Designing a minibinder against a Fulvivirga methyltransferase

The surface that the binder covered was a patch of short helices and loops, with hydrophobic, polar and positively charged side chains close together. It belonged to methylated-DNA--protein-cysteine methyltransferase, a DNA repair protein from Fulvivirga.

The target sequence: MKKLFQSPVGPLCIEANEESLLSITFNPSDIDPSESKKSNVIDHCIAELDQYFKGTLKTFTVPLLLNGTAFQNKVWSELTKIPYGKTISYSELALRLGDVKCIRAAGTANGKNKLPIIIPCHRVIGKDGQLVGFAGGLDKKEWLLKHEGIIKGAQMKIFG

The starting binder, 68 residues long: QDYMEEYIIDLLEEIYELIEQIPDPEEREKFFDKFDEVAKKPDEKDLIKFAEELLEAIKKTVEKESSQ

Structure prediction before any mutation:
Amino acid sequence: MKKLFQSPVGPLCIEANEESLLSITFNPSDIDPSESKKSNVIDHCIAELDQYFKGTLKTFTVPLLLNGTAFQNKVWSELTKIPYGKTISYSELALRLGDVKCIRAAGTANGKNKLPIIIPCHRVIGKDGQLVGFAGGLDKKEWLLKHEGIIKGAQMKIFG
Amino acid sequence: QDYMEEYIIDLLEEIYELIEQIPDPEEREKFFDKFDEVAKKPDEKDLIKFAEELLEAIKKTVEKESSQ
Repeated sequence: MKKLFQSPVGPLCIEANEESLLSITFNPSDIDPSESKKSNVIDHCIAELDQYFKGTLKTFTVPLLLNGTAFQNKVWSELTKIPYGKTISYSELALRLGDVKCIRAAGTANGKNKLPIIIPCHRVIGKDGQLVGFAGGLDKKEWLLKHEGIIKGAQMKIFG
Repeated sequence: QDYMEEYIIDLLEEIYELIEQIPDPEEREKFFDKFDEVAKKPDEKDLIKFAEELLEAIKKTVEKESSQ
């Protein structure tokens, strides 16, 4: 089941099965919303996304299905522990997974997050505050971080 | 304190972040392959030596691209 949701970071394709959210995709190219099927999971996701974008929701409760490799699921599970308005570095993420030497693998899994926004891959940033990657592009990562009060202002584009 | 461990952590993160900023995906993957080889080294002195060499090579690449 798939549905299009218009958001401040552009259109999102929300996909779920009967029990769990499966994916969120930025700027979807091929969606036919005319044949909408009712989904309690998708409706739950949209209600929470609406509250998140309004600034009234800080913790998502919609059920999720982590359908990656064992390592990807570990990374995505650790991402869910990063609170709203807080960030960690890539080395901190790797250390939570057991070893800084996995930092490249952890960063790759972070970037392949199938449930962005809800699983907060945008909350992993460089040690000096650098925005290093995001599935929807760095402009959307910046927007989400500003929305959560982590970084200030639209002036980031002016200064670099 | 274990200064070598802290240095290794900082060094590997700096290398990771610089590689991610390389715009050419083919070049970025080449440096990540080298990074993976360095990170597997069991001896900390070897790891530091090759990591520092890799960092210098990446900095030269980043400086060359930013000047163009």

Every structure and binding effect described here was computed, and none was measured. The binder met the target with its first two helices. Each variant was made from the best design so far, called the baseline, and compared with it. Edited residues are always the binder's.

1. The first variant had leucine in place of Ile9, which lay against the target's Leu95 and Val100, and aspartate in place of Leu18, which made no steady target contact. The predicted loss was large, and both edits were dropped. No reliable complex emerged. A charge at position 18 may have disturbed the binder's fold, but the edits were not tested separately.

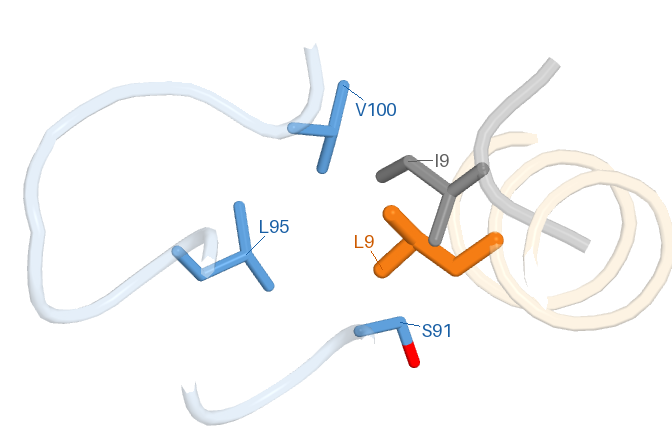
Leucine in place of Ile9, with the old side chain gray, the new one orange and the target's Ser91, Leu95 and Val100 blue. Each close-up shows one of several predicted models, with close polar atoms joined by dashes; only those that persist from model to model count as bonds in the text.

2. Next came threonine in place of Glu17 and glutamine in place of Lys40. Glu17 touched the target's Gly126 and hydrogen-bonded to the Lys127 backbone, while Lys40 had no steady partner. This variant was more likely to bind, by the model, and became the baseline. Thr17 only grazed the target, Gln40 stayed clear, and the binder's Glu13 lost its hydrogen bond to the target's Tyr90 backbone. The contacts did not explain the gain.

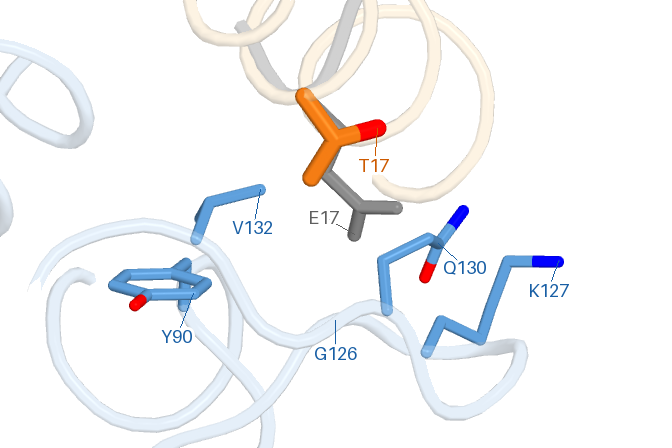
Threonine in place of Glu17, near the target's Tyr90, Gly126, Lys127, Gln130 and Val132.

3. On helix 2, aspartate in place of Phe32, which rested on the target's Arg104, came with glycine in place of Ala39, which brushed the target's Lys101. The predicted effect was strongly negative, and neither was kept. Asp32 formed a salt bridge with Arg104, but the binder's Glu13 and Tyr16 lost contact with the target's Ile103. Losing the aromatic ring, or adding a flexible glycine, may have loosened the helices.

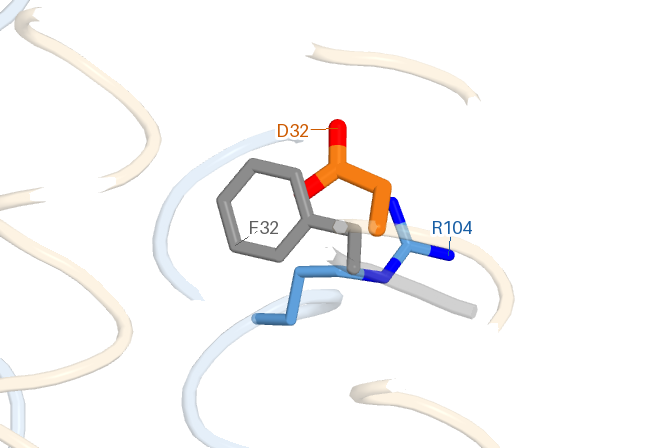
Aspartate in place of Phe32, beside the target's Arg104.

4. Isoleucine in place of Leu12 changed a residue that only skimmed the target's Val100 and Ile103. Predicted binding was about the same, so the baseline stood. Ile12 packed against both, while the binder's Gln21 came away from the target's Val132, perhaps offsetting any benefit.

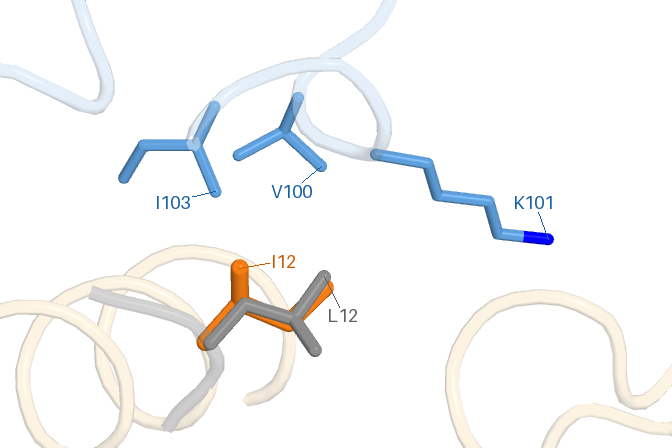
Isoleucine in place of Leu12, with the target's Val100, Lys101 and Ile103.

5. This variant carried lysine in place of Asp10, which lay against the target's Lys127, and leucine in place of Gln21, which touched the target's Val132. It was far less likely to bind, by the model, and was set aside. Leu21 still reached Val132, but Lys10 had no steady contact, and the binder's Glu14 sat near the target's like-charged Asp128. Repulsion between the two lysines was plausible, though untested alone.

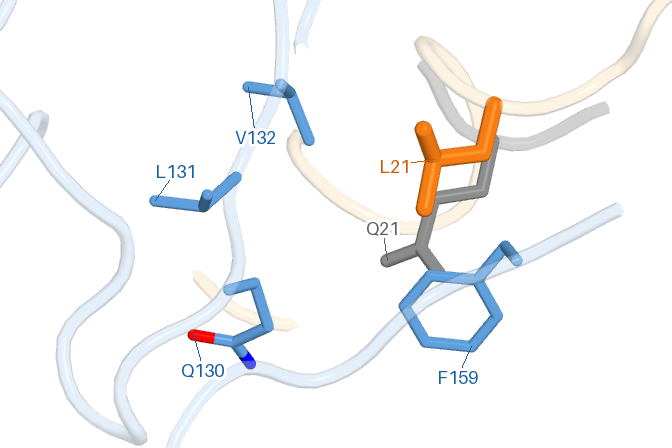
Leucine in place of Gln21, near the target's Gln130, Leu131, Val132 and Phe159.

6. Arginine in place of Phe35 removed a ring that rested on the target's Ile103 and Arg104. A large predicted loss followed, and phenylalanine stayed. The model could not place the binder confidently, probably because a positive charge suited neither a hydrophobic neighbor nor another arginine.

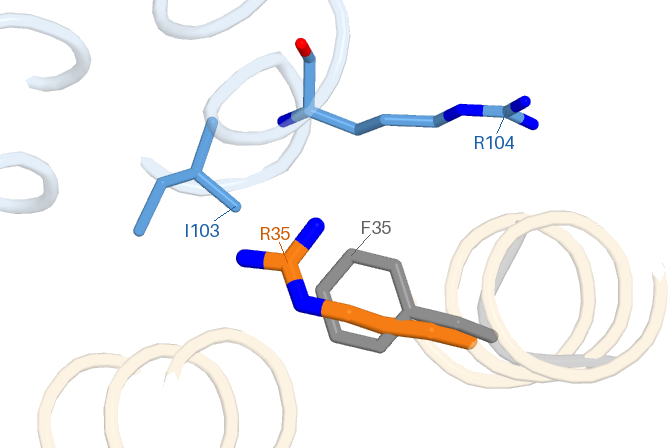
Arginine in place of Phe35, overlaid on the earlier pose beside the target's Ile103 and Arg104.

7. Asparagine in place of Glu13 altered a residue that hydrogen-bonded to the target's Ser89 and Ser91 and to the backbone of Ser91 and Lys127. The predicted effect was sharply negative, so the edit was discarded. No dependable pose remained. Shorter and uncharged, asparagine presumably could not reach and satisfy the same donors.

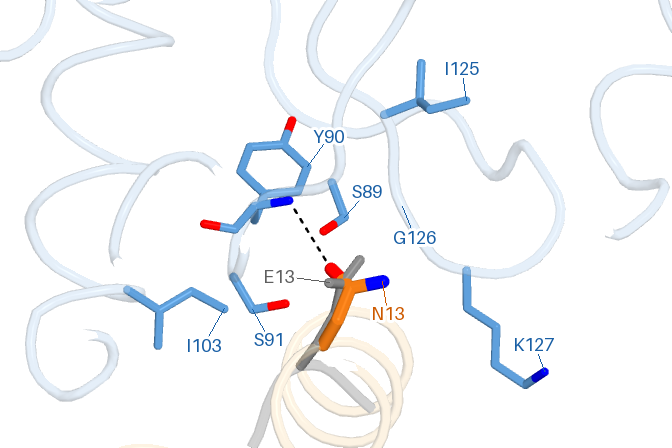
Asparagine in place of Glu13, among the target's Ser89, Tyr90, Ser91 and Lys127.

8. Phenylalanine in place of Tyr16 was paired with glycine in place of Ala39. The tyrosine packed against the target's Tyr90, Ile103 and Arg104, and the alanine grazed its Lys101. The result was a predicted loss, and the baseline held. Phe16 kept those contacts and added the target's Gly107, while Gly39 still brushed Lys101. Either the missing hydroxyl or a less stable helix could have been responsible.

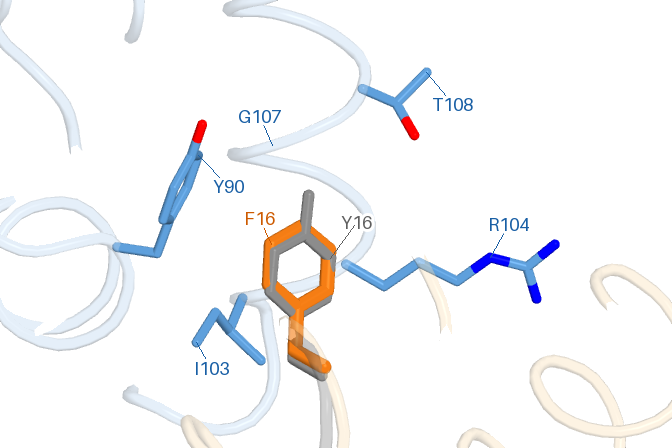
Phenylalanine in place of Tyr16, with the target's Tyr90, Ile103, Arg104 and Gly107.

9. Valine in place of Tyr16 changed the same contact with the target's Tyr90, Ile103 and Arg104. By the model, this binder was much less likely to bind, and tyrosine was retained. The complex became uncertain, which suggested that valine was too small to span those three residues.

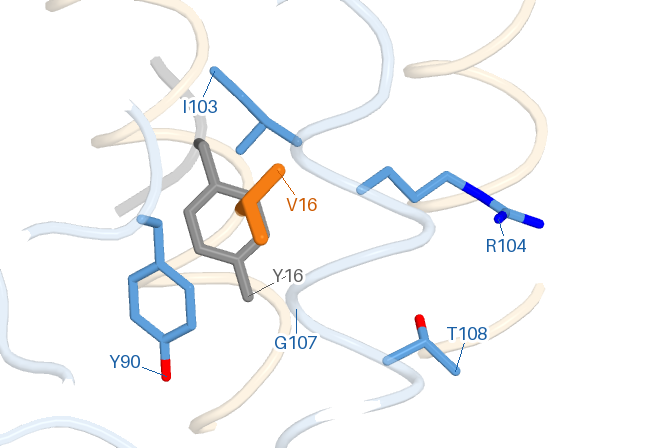
Valine in place of Tyr16, near the target's Tyr90, Ile103 and Arg104.

10. Isoleucine in place of Asp36 replaced a salt-bridge partner of the target's Arg104. The predicted loss was severe, and the edit went no further. No convincing pose was found, probably in part because a hydrocarbon side chain could not balance the arginine's charge.

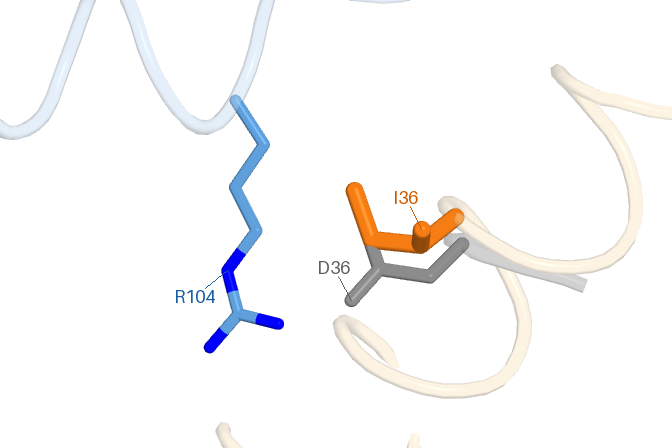
Isoleucine in place of Asp36, overlaid on the earlier pose beside the target's Arg104.

11. Isoleucine in place of Leu12 returned, now with leucine in place of Ala39. The old residues lightly touched the target, Leu12 at Val100 and Ile103, and Ala39 at Lys101. A predicted gain made this the baseline. Ile12 packed on both its neighbors, and Leu39 lay against Lys101 with a backbone hydrogen bond to it. Since Ile12 alone had been neutral, the leucine probably made the difference, perhaps by covering the lysine's hydrocarbon stem.

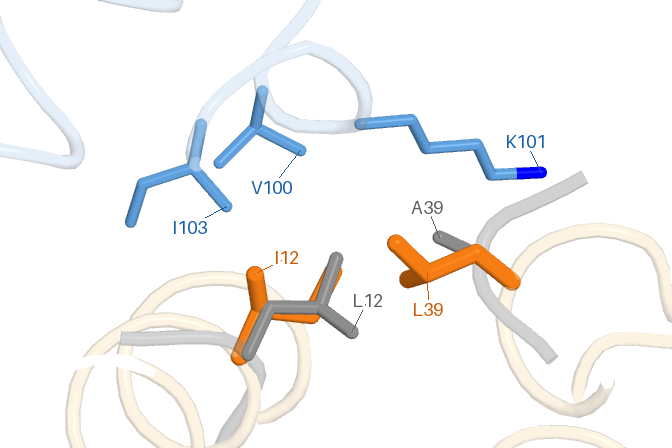
Isoleucine in place of Leu12 and leucine in place of Ala39, with the target's Val100, Lys101 and Ile103.

12. Threonine in place of Phe32 and proline in place of Asp36 changed two partners of the target's Arg104, one packing on it and one forming a salt bridge. The predicted effect was heavily negative, and both were rejected. The binder had no reliable placement. Ring and charge had gone together, and proline may also have broken helix 2.

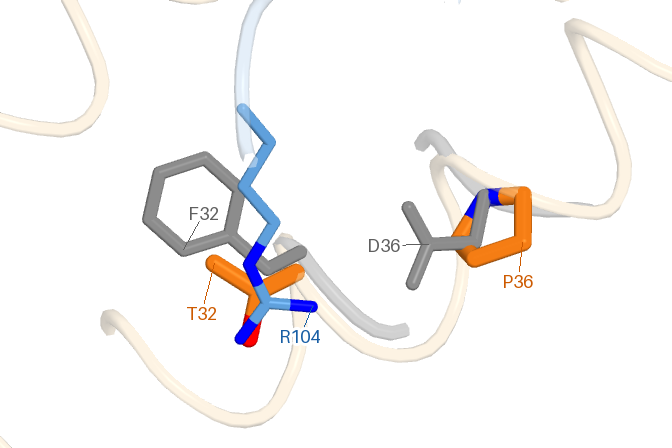
Threonine in place of Phe32 and proline in place of Asp36, overlaid on the earlier pose by the target's Arg104.

13. Another variant had aspartate in place of Tyr16, which touched the target's Tyr90, Ile103 and Arg104, and tyrosine in place of Phe35, which touched Ile103. It was far less likely to bind, by the model, and the baseline remained. No trustworthy complex formed. Losing the ring at 16 fitted the valine result, but the added hydroxyl at 35 could not be judged separately.

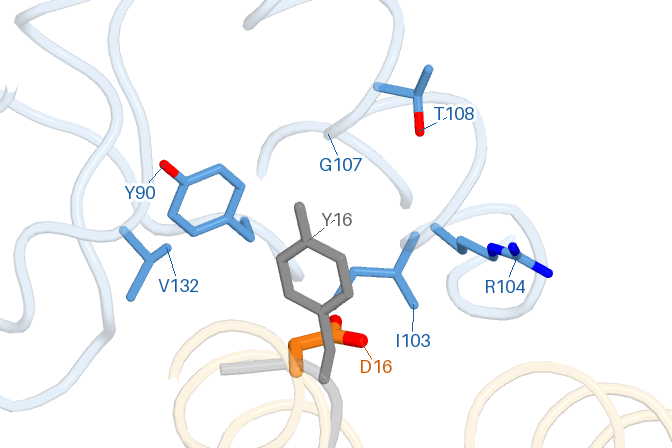
Aspartate in place of Tyr16, overlaid on the earlier pose near the target's Tyr90, Ile103 and Arg104.

14. Methionine in place of Glu20 changed a side chain lying on the target's Val132. The predicted effect was positive, and the edit joined the baseline. Met20 kept that contact, the binder's Gln21 lost it, and the binder's Asp33 gained a salt bridge with the target's Arg104. A nonpolar side chain probably suited the valine better than a carboxylate had.

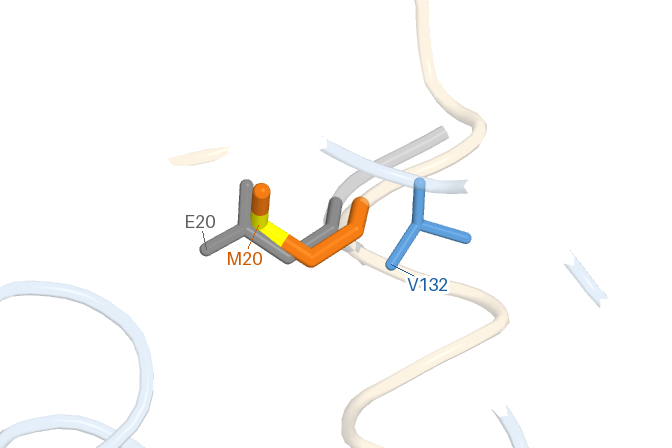
Methionine in place of Glu20, beside the target's Val132.

15. Valine in place of Ile9 shortened the residue that met the target's Leu95 and Val100. Predicted binding hardly changed, and isoleucine stayed. Val9 reached both partners, so the extra carbon appeared dispensable.

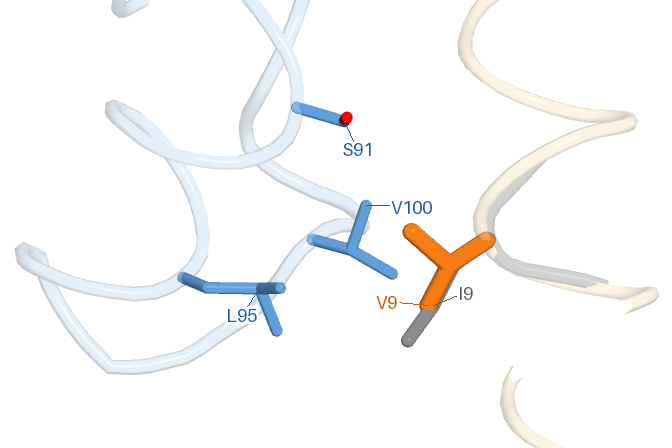
Valine in place of Ile9, with the target's Ser91, Leu95 and Val100.

16. Arginine in place of Leu39 changed the residue that packed and hydrogen-bonded with the target's Lys101. This brought a large predicted loss, and leucine was kept. Arg39 hydrogen-bonded to the Lys101 backbone and packed on Lys101 and the target's Ile103, while the binder's Glu14 approached the target's Asp128. Added contacts may have counted for less than a positive charge near Lys101 and Arg104.

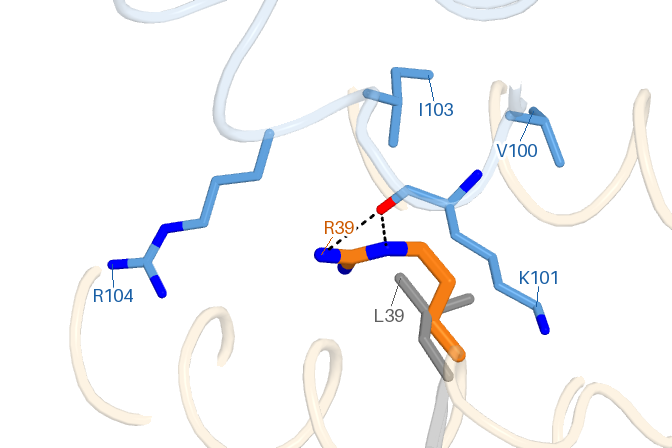
Arginine in place of Leu39, among the target's Val100, Lys101, Ile103 and Arg104.

17. Arginine in place of Glu29, which formed a salt bridge with the target's Arg104, came with threonine in place of Ser66, a helix 3 residue without steady target contact. The predicted effect was strongly negative, and neither edit was adopted. The pose was no longer reliable. Charge reversal beside Arg104 was the likelier cause, though it was not isolated.

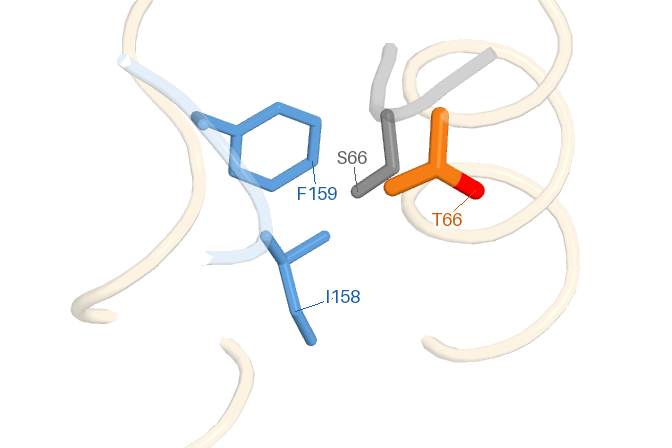
Threonine in place of Ser66, with the target's Ile158 and Phe159.

The best design overall was variant 14, which carried Ile12, Thr17, Met20, Leu39 and Gln40. By the model, it was far more likely to bind than the starting design, and its interface was confidently predicted.

Its sequence: QDYMEEYIIDLIEEIYTLIMQIPDPEEREKFFDKFDEVLQKPDEKDLIKFAEELLEAIKKTVEKESSQ

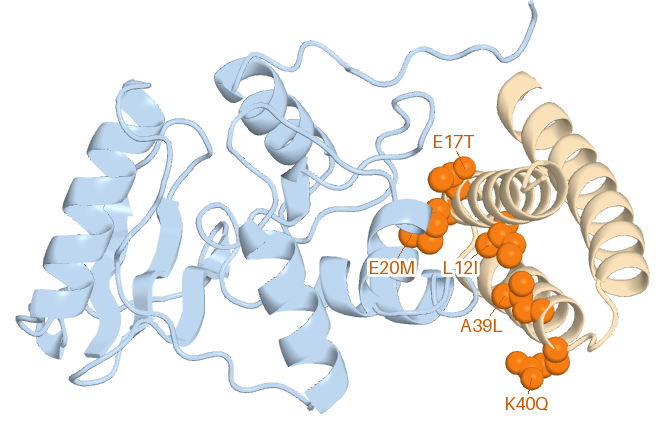
The final complex, with the target pale blue, the binder pale orange and side chains that differ from the start as orange spheres.

The predictions favored a binder with hydrophobic packing around the target's Ile103 and negative charge around its Arg104. On helix 1, that meant a large aromatic residue at 16, with tyrosine faring best, and glutamate at 13 for the target's Ser91 and nearby backbone. Isoleucine or valine served at 9, leucine or isoleucine at 12, and methionine at 20 against the target's Val132, while Asp10 paired with the target's Lys127.

On helix 2, the favored design had phenylalanines at 32 and 35, leucine at 39 against the target's Lys101, and acidic residues at 29, 33 and 36 around Arg104. The predictions argued against positive charges facing this patch, shrinking the aromatic residues, and removing the carboxylate at 13 or 36. Glycine and proline in helix 2 also looked unfavorable, though both were tried only alongside other edits.